# Reading an antibody interface with DDX59

Our starting design is an antibody Fv, a pair of heavy and light variable domains, modelled against a largely helical surface of the human probable ATP-dependent RNA helicase DDX59.

Target sequence: NVRQIILWVEDPAKKKKLFEILNDKKLFKPPVLVFVDCKLGADLLSEAVQKITGLKSISIHSEKSQIERKNILKGLLEGDYEVVVSTGVLGRGLDLISVRLVVNFDMPSSMDEYVHQIGRVGRLGQNGTAITFINNNSKRLFWDIAKRVKPTGSILPPQLLNSP

Starting design: VH: QVQLQESGPGLVKPSQTLSLTCTVSGYTFTDYWIHWVRQAPGQGLEWMGYIKPSGGHTSYAQKFKDRLTISKDTSKNQVVLTMTNMDPVDTATYYCARFHWLWSGEYFDYWGHGTLVTVSS VL: DIVMTQTPLSLPVTPGEPASISCRASQSVSRYLAWYQQKPGQAPRLLIYDASNRATGIPPRFSGSGYGTDFTLTINNIESEDAAYYFCQQDSDYPLTFGEGTKVEIK

Structure prediction before any mutation:
């Protein structure tokens, strides 16, 4: 069971919003997985998380070796990292991970990817939360997002609902 | 008052090793990543790689991986580019540049003046 | 590597009139596109980051637009000081890559 929260966040405000979430004791429950849409962005954001919040953070993406990626995921499960920032497809290697919070810092390019990313939450009978930042850059997916999230009872941003 | 300044030899012979130093001031050295970018005469810019001064981790463009090393000296606020087996095609102006990444946006916010390196017999 | 293709490569302009420079990426770079200005003998100067955000101190006559693969830098009310080399740069994927550049010249 995954609580799906959709937030309207313009790109320049995304880092500040993430830091607010990670500092919010009601939302922040390590381990946390953050998804981004670029590799350099993953590297930079993980550094910003550590510098601003003090949380142990690292990035994972395809420029890292398979051995390195495996060790990072092990570290997340074992508590060596509180936050892992990942590009999208690599999240599927997390099938055995029980994470409490997923943040889609960037909305994925397809609903299939969205479903895979939020599927990292709530394993082994634990409830979890998936928070997704959205803005006009993902306009083509607004209908699909609304269709999937409305039945969960979560309140959707007016900017998404009022989009033509 | 953020400043970056490249220094090193202006002339290098083929097959020799180039060493360039980027000295920074006006900010906390370990807070920002430093990249190296070069520009051949009359040509566009080419990214070479970066270093994270806080831990010394590096990333290099694939074409330079076998001969490029970027290192740091925190006590001197310096980043050093070392590139082996120089060739005349490596003739370029070499820049170090600071990469902004903390709050909003990711971009090169400060560049050094550049130093021209000519590779010639 | 993501190839950044700029058009035109040379752009003669008349002061007071608008000018546009196009940048196309060989694959999506999302919003991760910056524009720089470079005058002879000088280091590049940041104009626009994240496709559309003006850097501090940049006059409002400079604007950027685009998302994904197609991006535009627009200079309204060209001034003589705007004669320079302009280039785009993506930072979505390694290696970071730059456009070939556009030389803007006063007619």
């Amino acid at each position: 069971n995954v609580r799906q929260i959709i937030l309207w966040v313009e790109d320049p405000a995304k880092k500040k919003k993430l830091f607010e979430i990670l500092n919010d004791k009601k939302l922040f429950k390590p381990p946390v997985l953050v998804f981004v849409d670029c590799k350099l962005g993953a590297d930079l954001l993980s550094e910003a998380v550590q510098k601003i919040t003090g949380l142990k953070s690292i990035s994972i993406h395809s420029e890292k070796s398979q051995i390195e990626r495996k060790n990072i995921l092990k570290g997340l499960l074992e508590g060596d990292y509180e936050v892992v920032v990942s590009t999208g497809v690599l999240g599927r290697g997390l099938d055995l991970i029980s994470v409490r919070l997923v943040v889609n810092f960037d909305m994925p390019s397809s609903m299939d990817e969205y479903v895979h990313q939020i599927g990292r939450v709530g394993r082994l009978g634990q409830n979890g939360t998936a928070i997704t930042f959205i803005n006009n850059n993902s306009k083509r997916l607004f209908w699909d997002i609304a269709k999937r999230v409305k039945p969960t009872g979560s309140i959707l941003p007016p900017q998404l609902l009022n989009s033509p | 008052q953020v400043q970056l300044q490249e220094s090193g030899p202006g002339l290098v012979k083929p097959s020799q090793t180039l060493s360039l130093t980027c000295t920074v001031s006006g900010y906390t050295f370990t807070d920002y990543w430093i990249h190296w970018v070069r520009q051949a005469p009359g040509q566009g810019l080419e990214w070479m790689g970066y270093i994270k001064p806080s831990g010394g981790h590096t990333s290099y463009a694939q074409k330079f991986k076998d001969r490029l090393t970027i290192s740091k000296d925190t006590s001197k606020n310096q980043v050093v580019l070392t590139m082996t087996n120089m060739d005349p095609v490596d003739t370029a102006t070499y820049y170090c540049a600071r990469f902004h990444w903390l709050w909003s946006g990711e971009y090169f916010d400060y560049w050094g003046h550049g130093t021209l390196v000519t590779v010639s017999s | 590597d993501i190839v950044m293709t700029q058009t035109p490569l040379s752009l003669p302009v008349t002061p007071g009139e608008p000018a546009s420079i196009s940048c196309r990426a060989s694959q999506s770079v999302s919003r991760y596109l910056a524009w720089y200005q470079q005058k002879p003998g000088q280091a590049p100067r940041l104009l626009i980051y994240d496709a559309s955000n003006r850097a501090t101190g940049i006059p409002p006559r400079f604007s950027g637009s685009g998302y994904g693969t197609d991006f535009t830098l627009t200079i309204n009310n060209i001034e003589s000081e705007d004669a320079a080399y302009y280039f785009c740069q993506q930072d979505s994927d390694y290696p970071l890559t730059f456009g070939e550049g556009t030389k803007v010249e006063i007619k």

Every structure and binding effect here is inferred by computation, not observed in an experiment. Numbering runs sequentially along each chain shown.

The heavy chain covers a hydrophobic patch: its W33, F99 and W101 gather around target L44, while its W103 reaches target F19 and I52. At the rim, heavy K52 pairs with target E47, and heavy E106 with target K15. The light chain's first loop, CDR-L1, meets target D11, D37 and D106, and its CDR-L3 lies along target K39, L40 and D43.

Each mutant is built on the best design so far, the incumbent, and compared with it.

## 1. Light position 94

What follows from Y to F at light position 94? The mutant is a far poorer predicted binder. Tyrosine rests against target K39 and L40 and hydrogen-bonds to target D43. Phenylalanine keeps the ring without the hydroxyl, and the antibody can no longer be placed with confidence. That suggests the bond to target D43 is an important anchor.

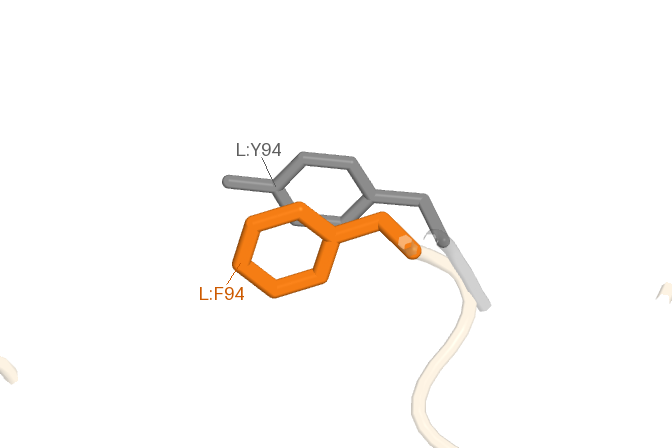
Light Y to F at position 94, with the old binder overlaid on the new pose, shows the old side chain gray and the new orange, with no target residue (blue in these close-ups) near enough to draw. These views use one predicted model apiece and draw its polar contacts as dashes; the text follows the consensus of the predictions, so the two can differ.

## 2. Light position 93

How about D to E at light position 93? This is expected to reduce affinity sharply. The aspartate forms a salt bridge with target K39 while lying near the like-charged target E63. Glutamate keeps the charge and adds a methylene, so the trouble may be reach, though the mutant yields no dependable structure to check.

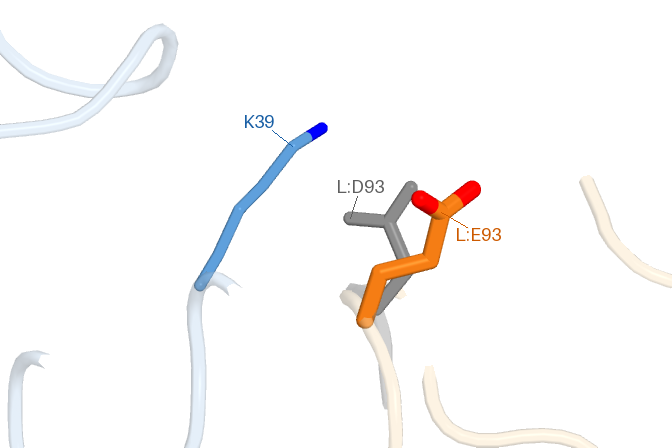
Light D to E at position 93 is shown with target K39.

## 3. Light positions 31 and 32

What if the light chain takes R to G at position 31 and Y to Q at position 32? By the model, it is much less likely to bind. Light R31 makes salt bridges to target D11 and D106, and light Y32 hydrogen-bonds to target D37 and D106. With both replaced, the docking is uncertain. The acidic patch has probably lost its partners, but we cannot divide the blame.

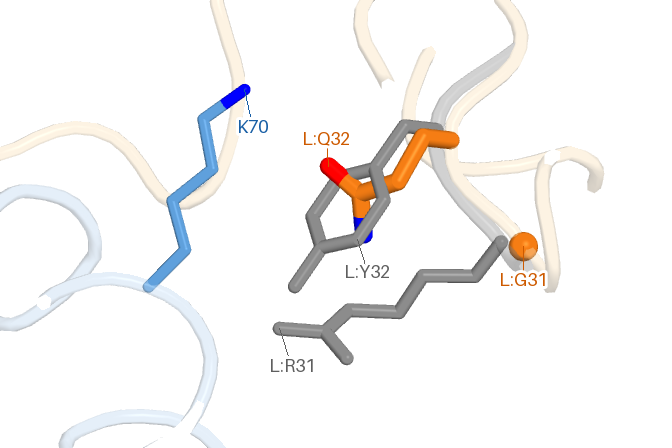
Light R to G at position 31 and Y to Q at position 32 appear with target K70, the old binder overlaid on the new pose.

## 4. Light position 31

And R to Y at light position 31, on its own? It comes out far behind in the prediction, with no reliable placement. Light Y32 is retained, so this mutant isolates the arginine. Tyrosine offers bulk and a hydroxyl but no positive charge, which target D11 and D106 appear to need.

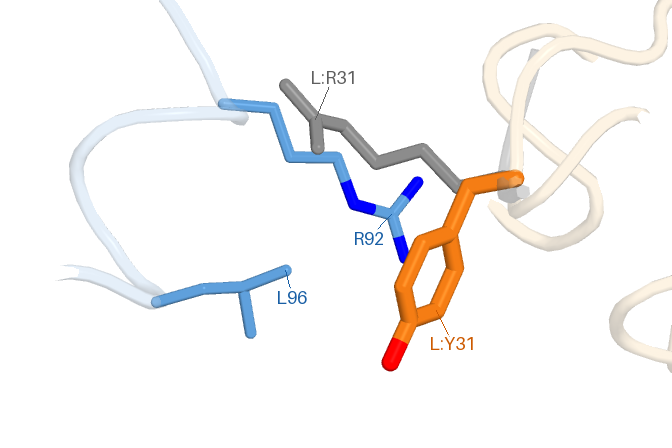
Light R to Y at position 31 appears with target R92 and L96, the old binder overlaid on the new pose.

## 5. Light positions 31 and 91

Where do light R to N at position 31 and D to L at position 91 leave us? The pair is predicted to weaken binding. Asparagine cannot reproduce the arginine's salt bridges. Leucine might seem to suit target L40, which light D91 contacts, but the new complex is too uncertain to tell. The starting design remains the incumbent.

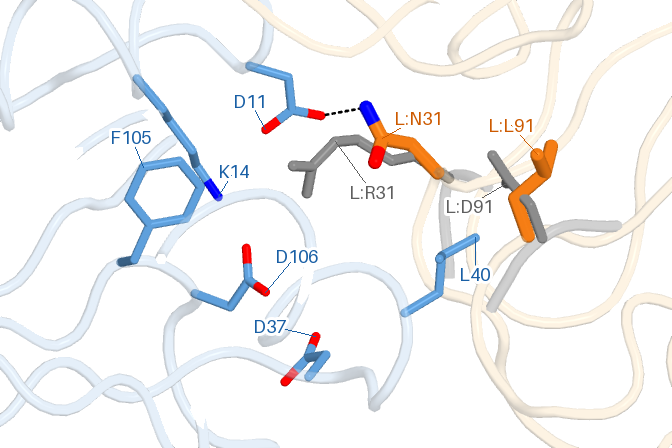
Light R to N at position 31 and D to L at position 91 are shown among target D11, K14, D37, L40, F105 and D106.

## 6. Heavy position 52 and light position 91

What happens with K to R at heavy position 52 and D to R at light position 91? The result is a far better predicted binder, and both substitutions carry forward.

Heavy R52 keeps the salt bridge to target E47, which gains a hydrogen bond from heavy W33, while heavy S104 leaves target P12. Light R91 only grazes target C38 and L40. Better bonding around target E47 may help, as may removing a carboxylate from beside the hydrophobic target L40, but neither substitution is tested alone.

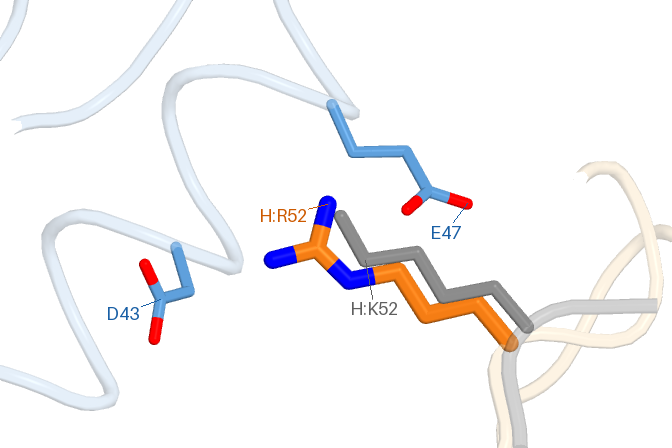
Heavy K to R at position 52 is shown with target D43 and E47.

## 7. Heavy position 99

How does F to V at heavy position 99 fare? Predicted binding is about the same, so the incumbent stays. Phenylalanine touches target L40 and L44, whereas valine reaches only L44. Elsewhere, new hydrogen bonds to target D43, E47 and K51 accompany losses that include heavy D31's salt bridge to target K51. These changes may cancel, and the ring seems dispensable.

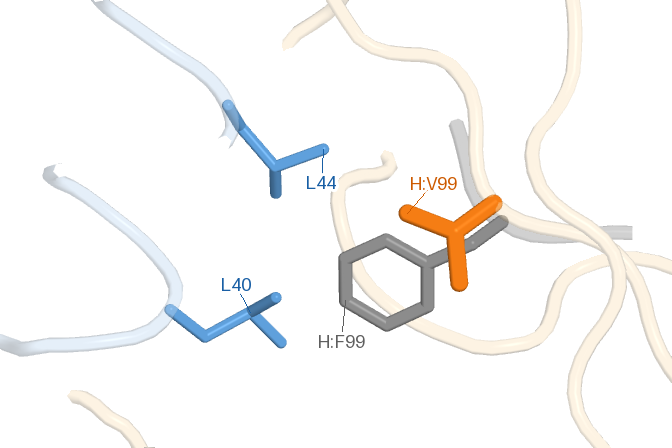
Heavy F to V at position 99 is shown with target L40 and L44.

## 8. Heavy position 99 again

What about F to W at heavy position 99? This mutant comes out behind in the prediction. Tryptophan contacts the same target leucines as phenylalanine, but light S30 loses its hydrogen bond to target D37, and light R31 and Y32 lose their bonds to target D106. Perhaps the larger ring shifts the antibody enough to disturb CDR-L1.

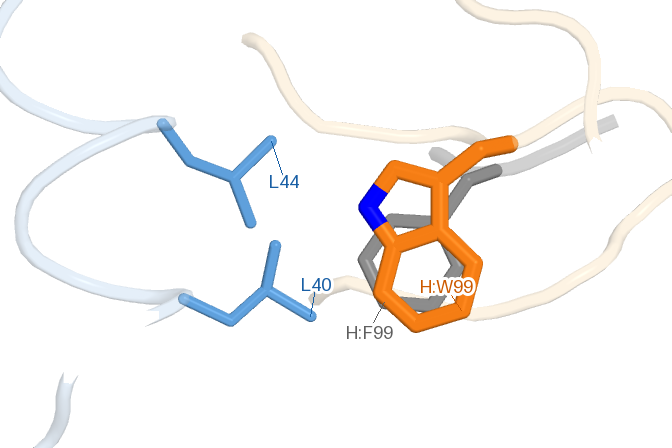
Heavy F to W at position 99 is shown with target L40 and L44.

## 9. Heavy positions 52 and 99

What do we get from heavy R to N at position 52 with F to L at position 99? The combination is expected to enhance affinity slightly, and it becomes the incumbent.

Asparagine meets target E47 with a hydrogen bond in place of the salt bridge, so charge seems optional here. Leucine keeps target L44 and releases target L40. Heavy Y50 gains a hydrogen bond to target D43, while heavy W33 loses its own to target E47. These trades do not clearly explain the small gain.

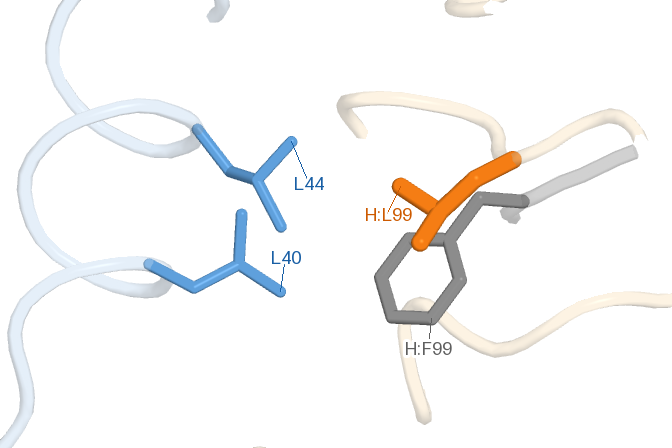
Heavy F to L at position 99 is shown with target L40 and L44.

## 10. Heavy positions 101 and 102

What is the effect of heavy W to A at position 101 and L to E at position 102? The mutant comes out roughly level in the prediction and is not kept.

In the incumbent, heavy W101 spreads over target E47, A48, K51 and I52, and heavy L102 touches target I52. Alanine merely brushes target K15, but the glutamate makes a backbone hydrogen bond with that lysine. Heavy L99 also reaches target L40, and heavy W103 target K16. Such gains may offset the missing ring.

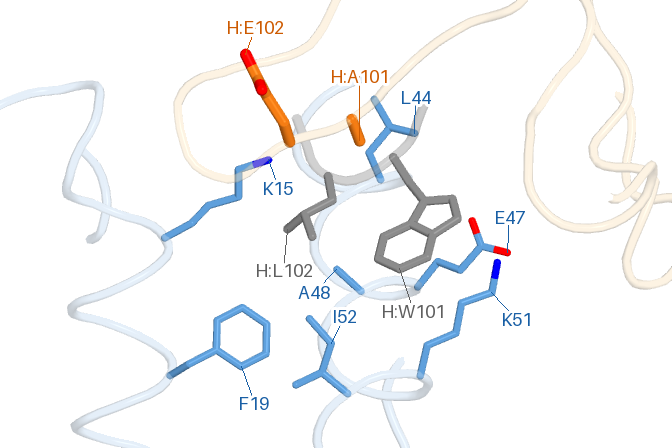
Heavy W to A at position 101 and L to E at position 102 are shown among target K15, F19, L44, E47, A48, K51 and I52.

## 11. Heavy positions 50 and 102

How about heavy Y to I at position 50 and L to D at position 102? Together they are predicted to strengthen binding, and both join the incumbent.

Isoleucine gives up the tyrosine's hydrogen bond to target D43 and scarcely reaches target L40. Aspartate exchanges contact with target I52 for a backbone hydrogen bond to target K15. Heavy W101 leaves target E47 and meets target K15, heavy W33 bonds to target E47 again, and heavy L99 gains target L40. An acidic residue plausibly suits the lysine-rich surroundings, though either substitution could drive the gain.

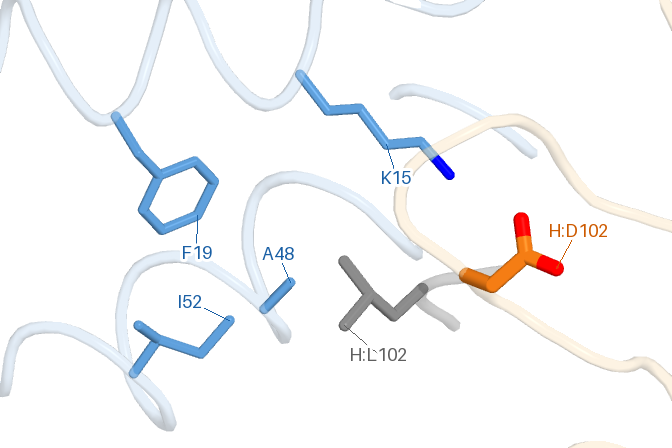
Heavy L to D at position 102 is shown with target K15, F19, A48 and I52.

## 12. Heavy position 102 and light position 94

What comes of D to P at heavy position 102 with Y to L at light position 94? By the model, this mutant is far less likely to bind.

Proline, which has no backbone NH, loses the hydrogen bond to target K15 and sits against target L44. Leucine retains target L40 but loses the tyrosine's contacts with target K39, D43 and E63. The first mutant makes light position 94 a strong suspect, although proline may contribute.

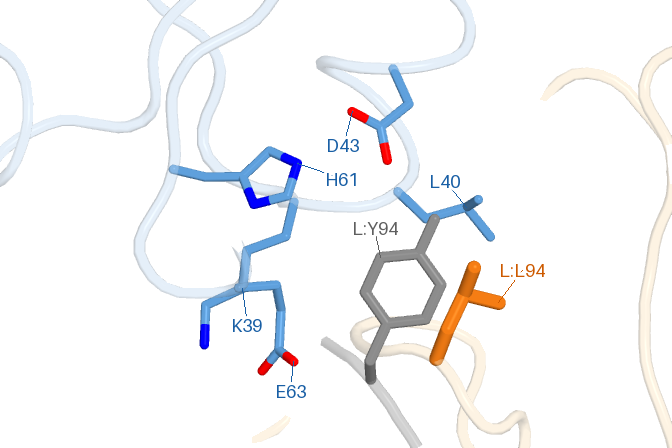
Light Y to L at position 94 is shown with target K39, L40, D43, H61 and E63.

## 13. Heavy position 106

What does E to W at heavy position 106 do? It is expected to reduce affinity. Glutamate touches target L44 and forms a salt bridge with target K15. Tryptophan covers more, lying against target K15, G41, L44 and F105, but cannot pair charges, and heavy W101 loses target L44 and I52. The added surface apparently fails to repay those losses.

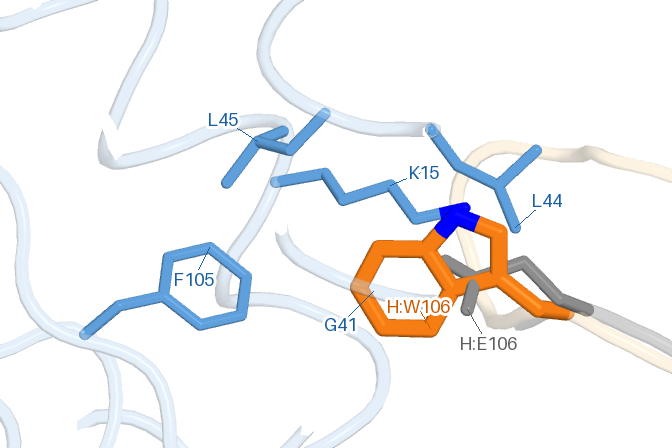
Heavy E to W at position 106 is shown with target K15, G41, L44, L45 and F105.

## 14. Heavy positions 59 and 101

How do heavy S to R at position 59 and W to D at position 101 compare with the incumbent? They make a poorer predicted binder.

Arginine rests against target E63, which serine hardly reaches. Aspartate forms a salt bridge with target K15 but forfeits the tryptophan's cover of target L44, A48 and I52, and heavy G105 loses its backbone bond to target K15. Since alanine is tolerated at heavy position 101 in mutant 10, lost bulk may not be the whole explanation. A charge beside the hydrophobic patch, or the arginine, could also be costly.

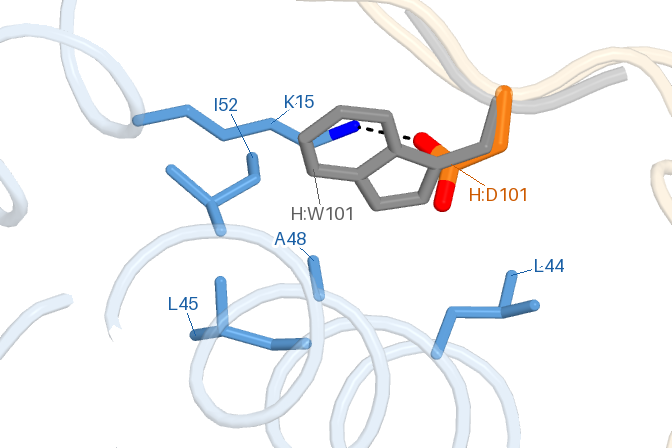
Heavy W to D at position 101 is shown with target K15, L44, L45, A48 and I52.

## The resulting design

Mutant 11 is the overall best, a far better predicted binder than the start. It carries heavy I50, N52, L99 and D102, with light R91.

Final sequence: VH: QVQLQESGPGLVKPSQTLSLTCTVSGYTFTDYWIHWVRQAPGQGLEWMGIINPSGGHTSYAQKFKDRLTISKDTSKNQVVLTMTNMDPVDTATYYCARLHWDWSGEYFDYWGHGTLVTVSS VL: DIVMTQTPLSLPVTPGEPASISCRASQSVSRYLAWYQQKPGQAPRLLIYDASNRATGIPPRFSGSGYGTDFTLTINNIESEDAAYYFCQQRSDYPLTFGEGTKVEIK

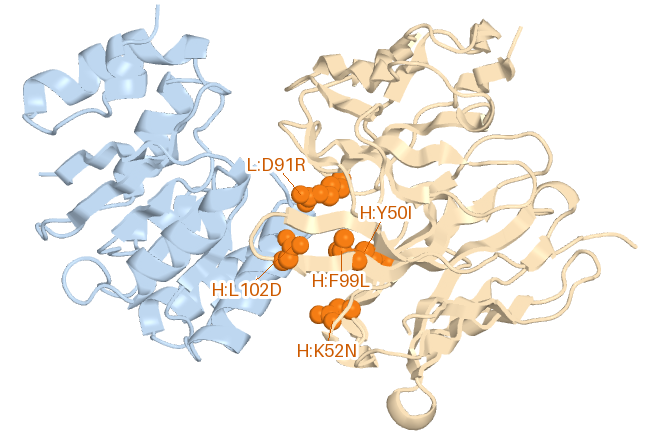
The whole final complex shows the target in pale blue and the binder in pale orange, with side chains that differ from the start as orange spheres.

## What this target wants

On the light chain, the predictions favor precise polar partners: arginine at 31 for target D11 and D106, the short aspartate at 93 for target K39, and tyrosine at 94 for target D43. Each is supported by a single substitution. Light Y32 belongs to the same network but is never changed alone.

On the heavy chain, they favor hydrophobic cover with polar edges. Heavy W33, L99, W101 and W103 lie over target F19, L40, L44, A48 and I52, although position 99 accepts valine and the ring at 101 can be lost alongside another change. A hydrogen-bond donor at heavy 52 serves target E47, while heavy E106 and backbone bonds at heavy 102 and 105 hold target K15. Heavy I50, N52, L99 and D102 and light R91 are favored only as members of pairs.

The predictions argue against tryptophan at heavy 99 or 106, against heavy R59 combined with D101, and against removing the charge at light 31. At light 93 and 94, even substitutions that look conservative carry a large predicted cost.